Designing a nanobody against an NTF2 family protein from Actinomadura

The target is a nuclear transport factor 2 family protein from Actinomadura, and the binder is a nanobody of 112 residues.

Target sequence: MTADNKSIVQRALAELLQTGSVDALEPLLSDDFLHHRPDSTSKTKAEWLAAVQSALTPLAGMQVEIEHLLADGDHVVMHSRRRLPDGGPETAVIDIWRIDGGLIAECWETIEPAAQAAANLTWWEPVR

Starting nanobody: EVQLVESGGGLVQAGGSLRLSCVASGIFISLTSMAWYRQPPGNERDWVATISSRSIEYADSVKGRFTVSRDNAKNTLYLQMNSLEPEDTATYYCWDKAFEIWGQGTLVTVSS

The predicted pose of the binder on its target:
């Protein structure tokens, strides 16, 4: 069960990157899928798929390495590093996926670009 | 079903070469770090080499003689072993970091 949940999440990412299309991703999501960001905003399935599709063009050639893939019950935590080619930007990503009935039902995503990581250590200080 | 299957082991004379393969199914090796380990007879499993998107690293005992590579299209990890010595005799295992799984191993015997 938990090994199956890790495979669902990895397959979703791999097929998205290989095809450059959300077509392989759509059937892996539940109809009521929600995607959450740290600013308390959320996207529905349709809104998120549109956002992902728009991002695939500027992310073409992105290299992804999963550093940790952990599962407990219905949740999978994916810690990945992502890098654009030719010395492009890098970021760390934490995704927490909730699986329900073999479908991805929910995601919480935190993205921290490497270029901003040092400044983020003093998050309690105001920025302009 | 997630699994790793090694092959290419066998008997070889000292100074010879072998190429090991590890075919992955149910996972995508392009998205993870993978490694080779070996277990000499009667001993613990020792790290041999690791390949990631950022780097390739080798144990000192094999550096310059062994080369790890992967073919993402075939979902296969390789270990090219050159200048083999009797001390390289072991069962060789591949390992996937993300899923934390091992293959069944392939035996390499290097005779003097």
């Amino acid at each position: 069960m938990t090994a199956d949940n890790k495979s669902i999440v990895q397959r979703a990412l791999a097929e998205l990157l290989q095809t450059g299309s959300v077509d392989a991703l759509e059937p892996l999501l539940s109809d009521d899928f929600l995607h959450h960001r740290p600013d308390s905003t959320s996207k529905t399935k349709a809104e998120w798929l549109a956002a992902v599709q728009s991002a695939l063009t500027p992310l073409a050639g992105m290299q992804v390495e999963i550093e940790h893939l952990l599962a407990d019950g219905d949740h999978v935590v994916m810690h990945s590093r992502r890098r654009l080619p030719d010395g492009g930007p890098e970021t760390a990503v934490i995704d927490i996926w909730r699986i329900d009935g073999g479908l991805i039902a929910e995601c919480w995503e935190t993205i921290e670009p490497a270029a901003q990581a040092a400044a983020n250590l003093t998050w309690w200080e105001p920025v302009r | 079903e997630v699994q790793l299957v090694e092959s290419g082991g066998g008997l070889v004379q000292a100074g010879g070469s072998l190429r090991l393969s590890c075919v992955a199914s149910g996972i995508f090796i392009s998205l993870t770090s993978m490694a080779w380990y070996r277990q000499p007879p009667g001993n613990e499993r020792d790290w041999v080499a690791t390949i990631s998107s950022r780097s390739i690293e080798y144990a000192d005992s094999v550096k310059g003689r062994f080369t790890v590579s992967r073919d993402n299209a075939k979902n296969t990890l390789y270990l090219q072993m050159n200048s083999l010595e009797p001390e390289d005799t072991a069962t060789y295992y591949c390992w996937d970091k993300a899923f934390e799984i091992w293959g069944q191993g392939t035996l390499v015997t290097v005779s003097s």

The site lies where a helix meets the edge of a sheet. The target's helix presents Lys6, Ser7, Gln10, Arg11, Leu13, Ala14, Leu17 and Gln18, while its strands supply Gln63 through Leu69, plus Arg81 and Arg83. Numbering is sequential along each chain, with no antibody scheme. All structures and outcomes here are model predictions and may not reflect real binding.

At the start, the binder's CDR1 lays Phe28 against the helix and Leu31 between helix and strand. Ser33 and CDR2's Ser53 hydrogen bond to target Glu65, and CDR3's Phe99 rests near target Leu69. Each mutant is built on the reference, the best design so far, and compared with it.

Is the S33N, F99I mutant predicted to bind less well than the reference?

Result: Yes, less well. The binder's Phe99 touches target Lys6, Ser7, Gln10 and Leu69, whereas the smaller Ile99 reaches only Lys6 and Leu69. Asn33 still hydrogen bonds to target Glu65, but the backbone of binder Ser53 no longer does. Either loss could matter.

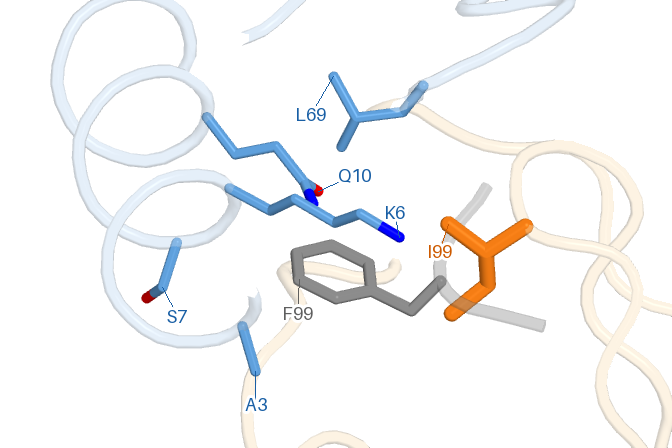
F99I beside target Lys6, Ser7, Gln10 and Leu69, with the old side chain gray, the new one orange and target residues blue. Throughout, dashed lines are the polar contacts of just the one model drawn; some don't hold up in repeat predictions, and the text doesn't count them.

Is the expected effect of L31P with S33G enhancing, neutral or detrimental?

Result: Strongly detrimental, with no reliable placement on the target. The binder's Leu31 normally nestles among target Gln10, Leu13, Ala14, Val64 and Ile66, bonding backbone to backbone with Ile66. Proline lacks an amide hydrogen and may disrupt that pairing, while Gly33 has no hydroxyl to offer target Glu65.

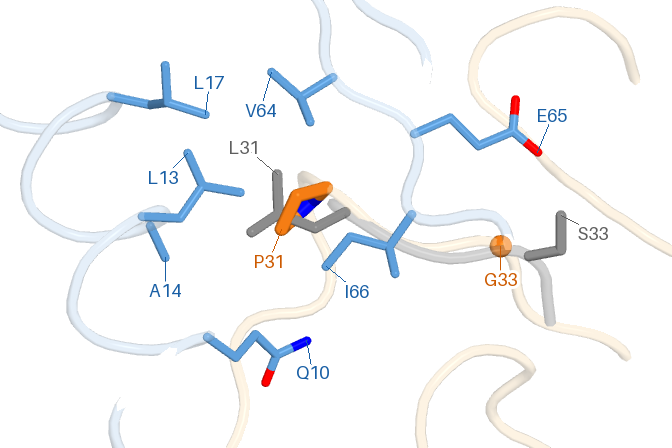
L31P and S33G near target Leu13, Ala14, Glu65 and Ile66.

Do L31Y, S33T and S53G make a better, worse or equivalent predicted binder?

Result: A worse one. Binder Tyr31 keeps the backbone pairing but trades target Gln10 and Leu13 for Leu17, suggesting that the ring sits less deeply. Thr33 still bonds to target Glu65, Gly53 does so only through its backbone, and binder Arg54 loses its salt bridge to target Glu90.

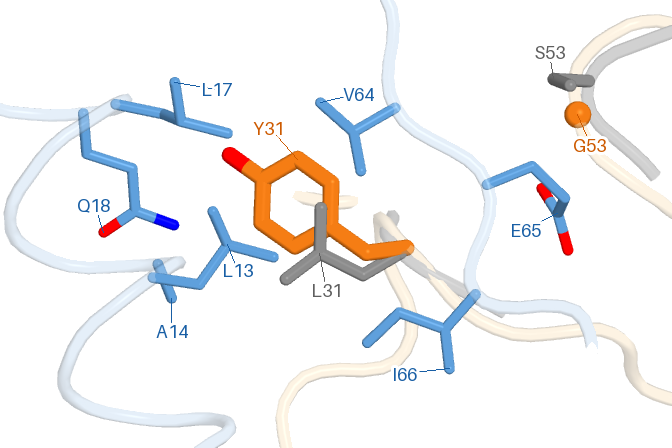
L31Y and S53G near target Leu13, Leu17, Glu65 and Ile66.

Is A98Y with F99L likely to improve, impair or maintain binding?

Result: Likely to impair it severely, and the model cannot settle on a complex. The binder's small Ala98 lies against target Ile66, where tyrosine may be hard to fit. Leu99 simultaneously removes the neighboring aromatic ring, so the blame cannot be assigned.

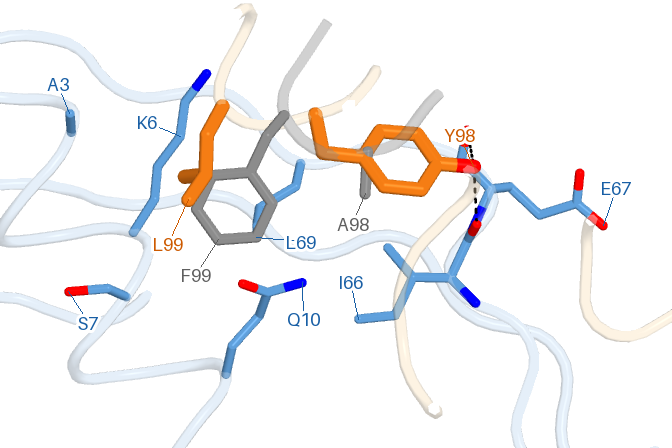
A98Y and F99L near target Lys6, Gln10, Ile66 and Leu69.

Does the model expect G26Y, S33K and F99Y to weaken binding?

Result: No, it stays about the same, and the reference stands. Binder Tyr99 keeps phenylalanine's contacts and adds a hydrogen bond to target Gln10. Lys33 leans on target Glu65 without serine's hydrogen bond. Tyr26 only grazes the target, but CDR1 shifts, with Ile27 taking over Phe28's backbone bond to Gln10.

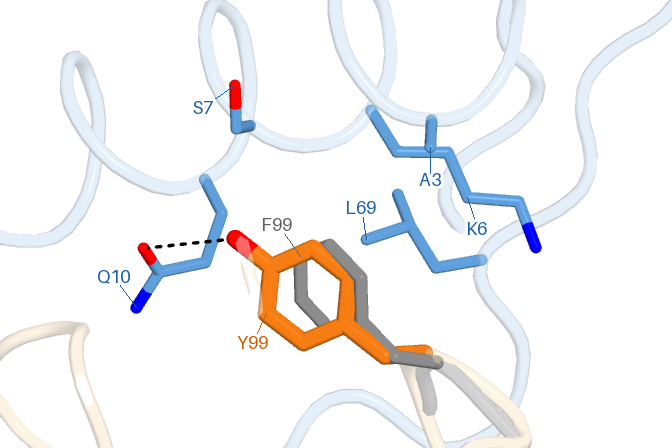
F99Y beside target Lys6, Ser7, Gln10 and Leu69.

How do F28Y, L31Q and A98M affect predicted affinity?

Result: They are detrimental. Binder Tyr28 gains a hydrogen bond to target Glu15, and Met98 extends to target Gln10 and Leu69. However, Gln31 bonds to Gln10 while giving up leucine's contacts with target Leu13, Val64 and Ile66. Putting a polar group in that greasy patch plausibly outweighs the gains.

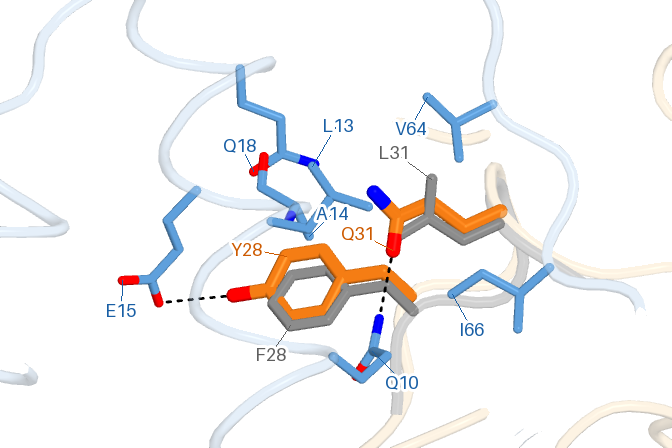
L31Q and F28Y near target Gln10, Leu13, Glu15 and Ile66.

Is the S52Y, F99K mutant modelled as better, worse or equivalent?

Result: Far worse, with no dependable bound structure. Lys99 replaces the binder's ring with a positive charge near target Lys6. Tyr52 adds bulk where serine only brushes target Glu65. Repulsion and crowding are both possible explanations.

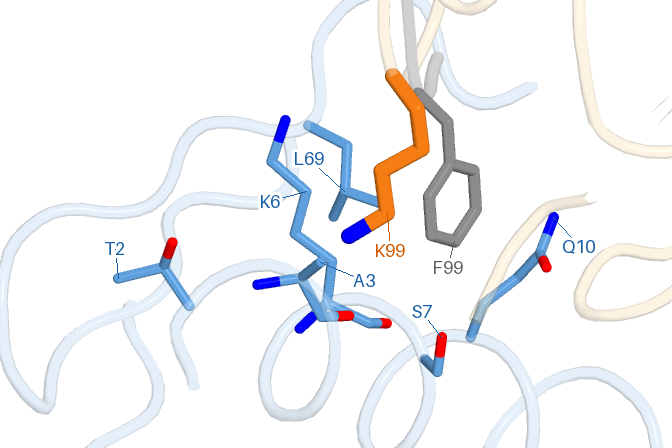
F99K laid onto the reference's pose, near target Lys6, Gln10 and Leu69.

Should we expect S33D with F99T to improve, impair or maintain binding?

Result: Expect a large impairment, and again no convincing complex emerges. Binder Asp33 would put a negative charge beside target Glu65, formerly a hydrogen bond partner. Thr99 is probably too short to cover the surface from target Lys6 to Leu69.

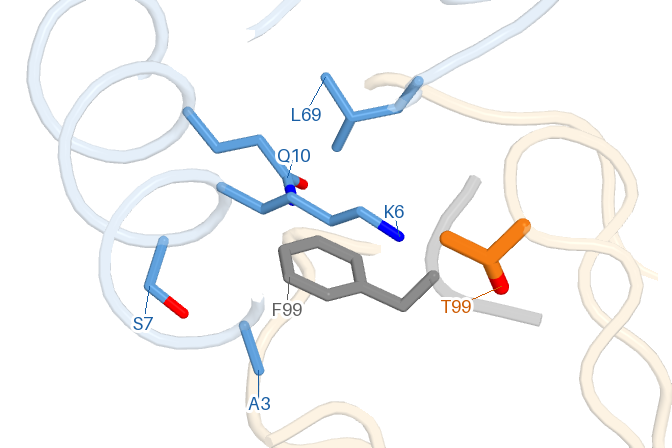
F99T near target Lys6, Ser7, Gln10 and Leu69.

Is the S53M, S55G mutant predicted to bind less well than the reference?

Result: No, it binds better in the model and becomes the reference. Binder Met53 lies along target Glu65 and Arg83, and its backbone hydrogen bonds to both. The side-chain bonds from Ser53 and Ser33 to Glu65 disappear, so covering these long charged residues seems a worthwhile trade. Gly55 has no lasting contact but may help the loop turn.

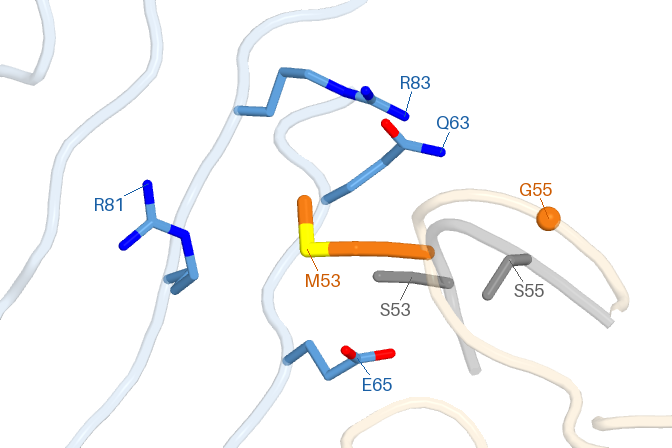
S53M and S55G near target Glu65, Arg81 and Arg83.

Would you class F28R with F99Y as enhancing, neutral or detrimental to computed affinity?

Result: Detrimental. Binder Arg28 forms a salt bridge with target Glu15 but loses phenylalanine's packing against Arg11. Tyr99 now bonds to the backbone of target Ser7 and no longer packs against Ser7 or Gln10. Since F99Y appeared earlier in a neutral mutant, suspicion leans toward Arg28.

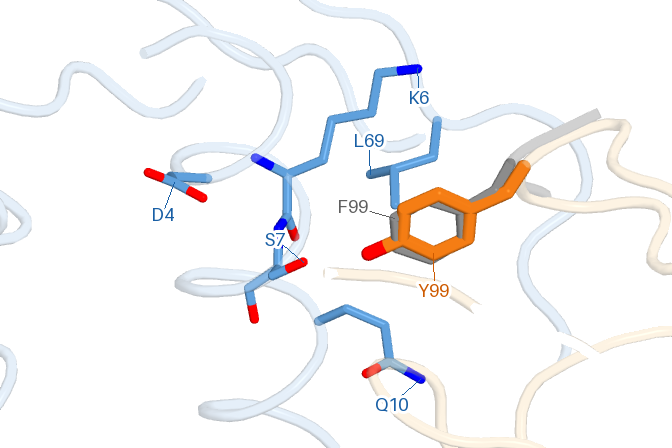
F99Y beside target Lys6, Ser7, Gln10 and Leu69.

Does L31Y with T32I give a better, worse or equivalent binder in the model?

Result: Worse. Binder Tyr31 again leaves target Leu13 for Leu17, and this time its side chain also lets go of Ile66. Ile32 adds little contact, and binder Met53 slips away from target Arg83. Both Tyr31 mutants suggest a pocket better suited to a compact side chain.

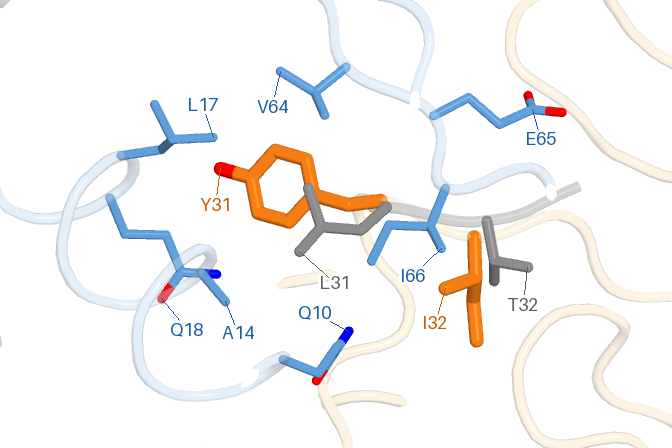
L31Y and T32I near target Ala14, Leu17, Val64 and Ile66.

Is binding likely to be improved, impaired or maintained by I27Q with L31I?

Result: Likely impaired, and badly, with no trustworthy pose to inspect. The binder's Ile27 hardly meets target Gln10, so glutamine there might act through loop shape. Ile31 stays hydrophobic but moves the branch point nearer the backbone that pairs with target Ile66. The old contacts do not explain so large a drop.

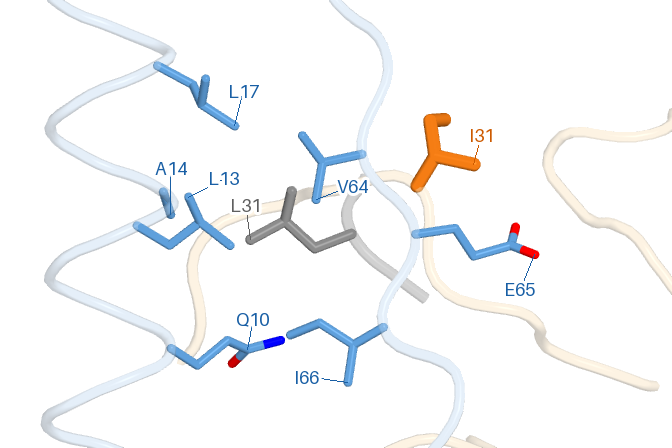
L31I laid onto the reference's pose, near target Leu13, Ala14, Val64 and Ile66.

Is binding expected to be weaker with S30P and F99V?

Result: Yes, weaker. Binder Val99 holds only target Leu69, abandoning Lys6, Ser7 and Gln10 on the helix. Pro30, like serine, just skims target Val64. CDR1 picks up contacts with Gln10, but these apparently cannot make up for the missing ring.

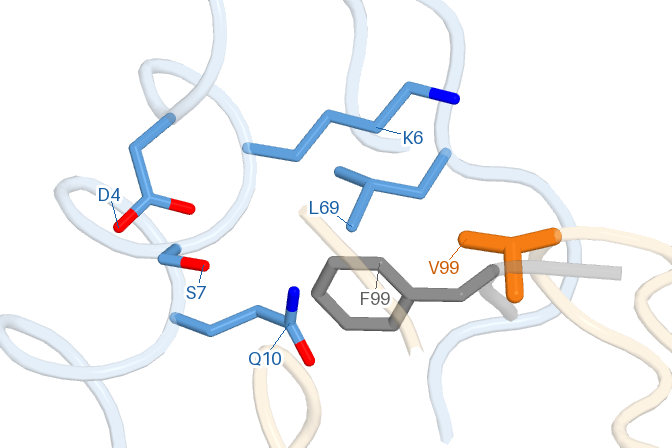
F99V beside target Lys6, Ser7, Gln10 and Leu69.

Is the predicted effect of L31I with F99R enhancing, neutral or detrimental?

Result: Neutral, so the reference is unchanged. Binder Ile31 keeps target Leu13, Ala14 and the Ile66 pairing, which points to I27Q, or its combination with L31I, in the earlier collapse. Arg99 loses target Leu69 but forms a salt bridge with Asp4 and hydrogen bonds to Ser7 and Gln10. Polar bonds may thus stand in for the ring's packing, and positive charge alone cannot explain the Lys99 mutant.

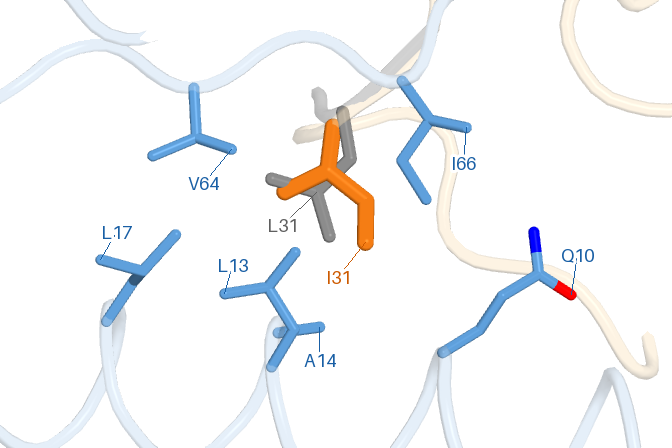
L31I among target Gln10, Leu13, Ala14 and Ile66.

Are G26Y and S52V predicted to give a better, worse or equivalent binder?

Result: Equivalent, and neither swap is kept. Binder Tyr26 and Val52 remain at the fringe, near target Gln10 and Glu65 respectively. As in the earlier G26Y mutant, binder Ile27 takes over the backbone bond to Gln10 while Phe28 leaves Gln10 and Arg11, seemingly an even exchange.

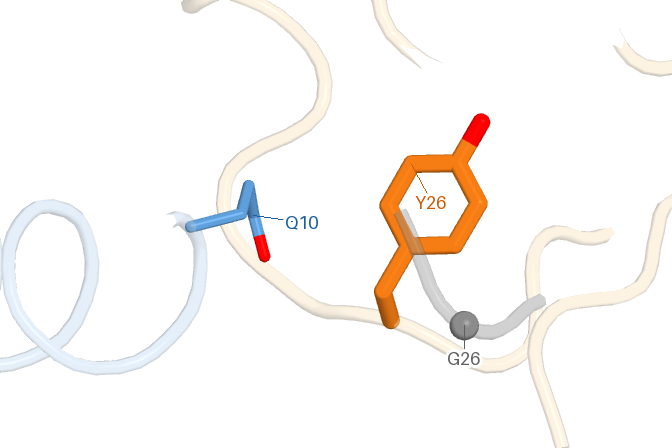
G26Y near target Gln10.

Will S52D with M53V probably improve, impair or maintain binding?

Result: Probably impair it. Binder Asp52 presses a negative charge against target Glu65. The short Val53 stays on Glu65 but loses both the packing and the backbone bond that Met53 makes with target Arg83. Both changes look unfavorable.

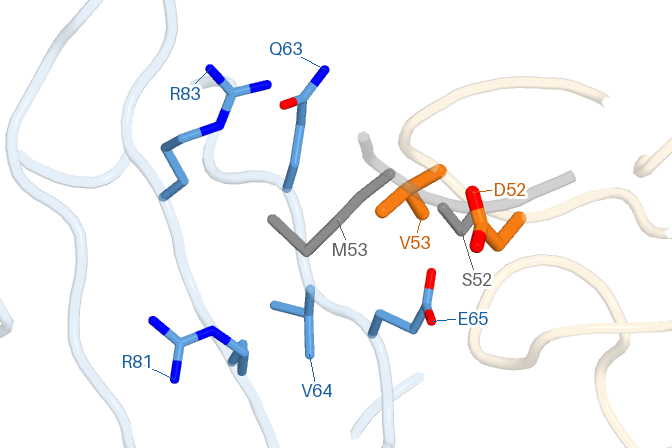
M53V and S52D near target Glu65, Arg81 and Arg83.

Is the F28T, M53L mutant expected to bind less well than the reference?

Result: Yes, less well. Binder Thr28 keeps the backbone bond to target Gln10, but its side chain covers only Ala14. Leu53 settles against target Gln63, Val64 and Glu65 and misses Arg83. As with valine, a branched side chain may lack methionine's reach.

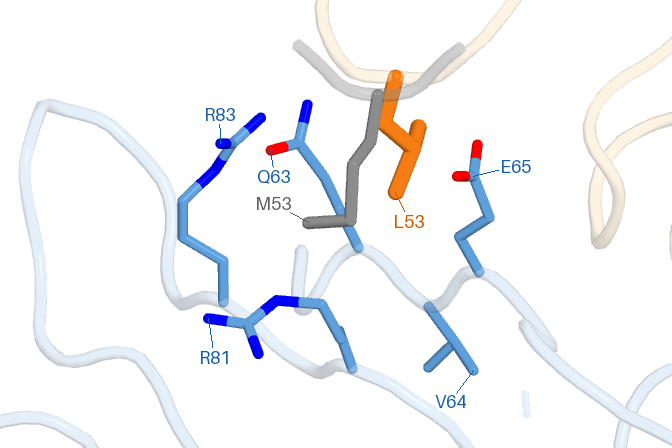
M53L beside target Gln63, Val64, Glu65 and Arg83.

Is the modelled effect of S30W, T32A and S33A enhancing, neutral or detrimental?

Result: Enhancing, and all three pass into the new reference. Where binder Ser30 had little contact, Trp30 rests its broad ring on target Gln18, and Leu31 regains target Gln10. Ala32 and Ala33 remain marginal, and binder Arg54 loses its salt bridge to target Glu90. The added helix coverage is the likeliest benefit, though it is not tested alone.

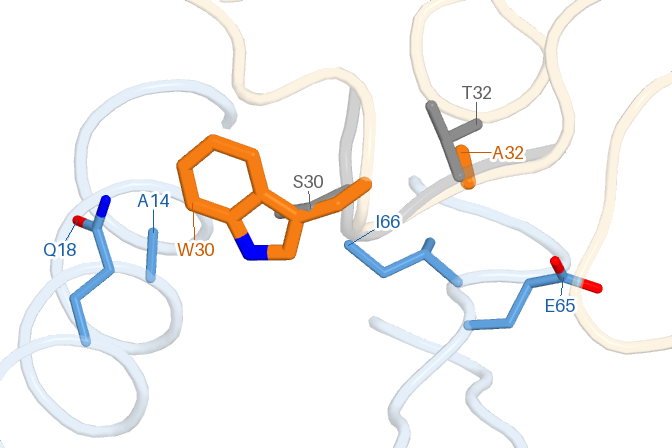
S30W and T32A near target Ala14, Gln18, Glu65 and Ile66.

Do M34N and E57K make a better, worse or equivalent predicted binder?

Result: A better one, and both swaps are kept. Neither binder position touches the target consistently, before or after, so direct contacts do not explain the gain. A change in loop support or overall charge is possible.

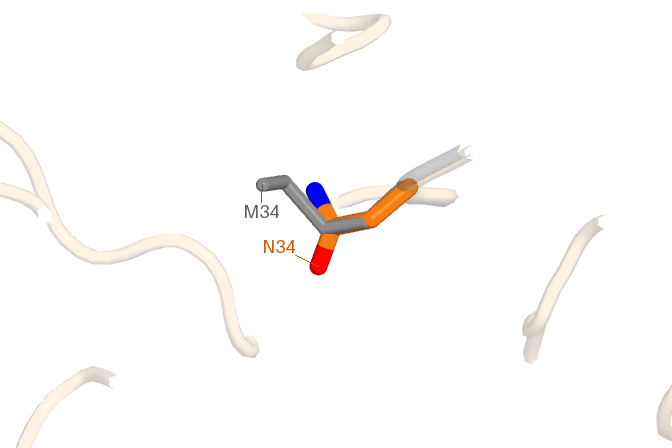
M34N in the binder, with no target residue close enough to draw.

That mutant is the best design overall, predicted to be far better than the start and to form a confidently modelled interface. It carries S30W, T32A, S33A, M34N, S53M, S55G and E57K.

Final nanobody: EVQLVESGGGLVQAGGSLRLSCVASGIFIWLAANAWYRQPPGNERDWVATISMRGIKYADSVKGRFTVSRDNAKNTLYLQMNSLEPEDTATYYCWDKAFEIWGQGTLVTVSS

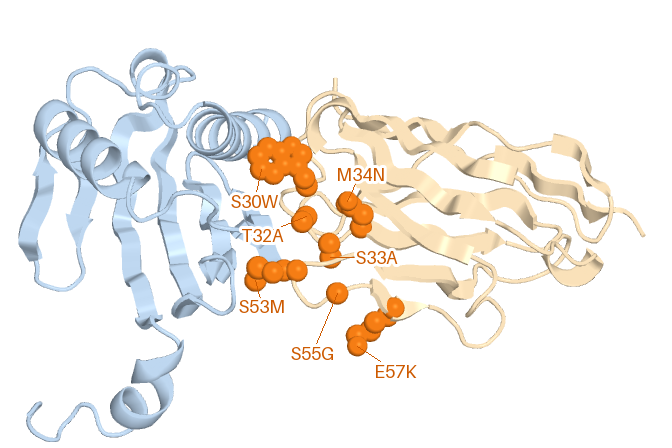
The final complex, with the target pale blue, the binder pale orange and side chains that differ from the start shown as orange spheres.

So what does this target want? The predictions favor a compact hydrophobic residue at binder position 31, leucine or possibly isoleucine, tucked against target Leu13 and Ala14 with its backbone paired to Ile66. Along the helix they favor aromatic rings: Phe28 over target Gln10, Arg11 and Ala14, and Trp30, which in the final design spans Ala14, Leu17 and Gln18.

In CDR2 they favor a long, flexible Met53 reaching both target Glu65 and Arg83. In CDR3 they favor a small Ala98 against target Ile66, and Phe99 linking the helix to Leu69. Tyrosine and arginine at 99 each appear in a neutral mutant, but neither in an improved one.

The predictions argue against proline, glutamine or tyrosine at 31, smaller side chains at 28 or 99, branched ones at 53, and acidic ones at 33 or 52 beside target Glu65. Because swaps come in groups, these preferences are inferences. Taken together, they favor preserving the backbone pairing and extending snug packing around it, even at the cost of an exposed hydrogen bond or salt bridge.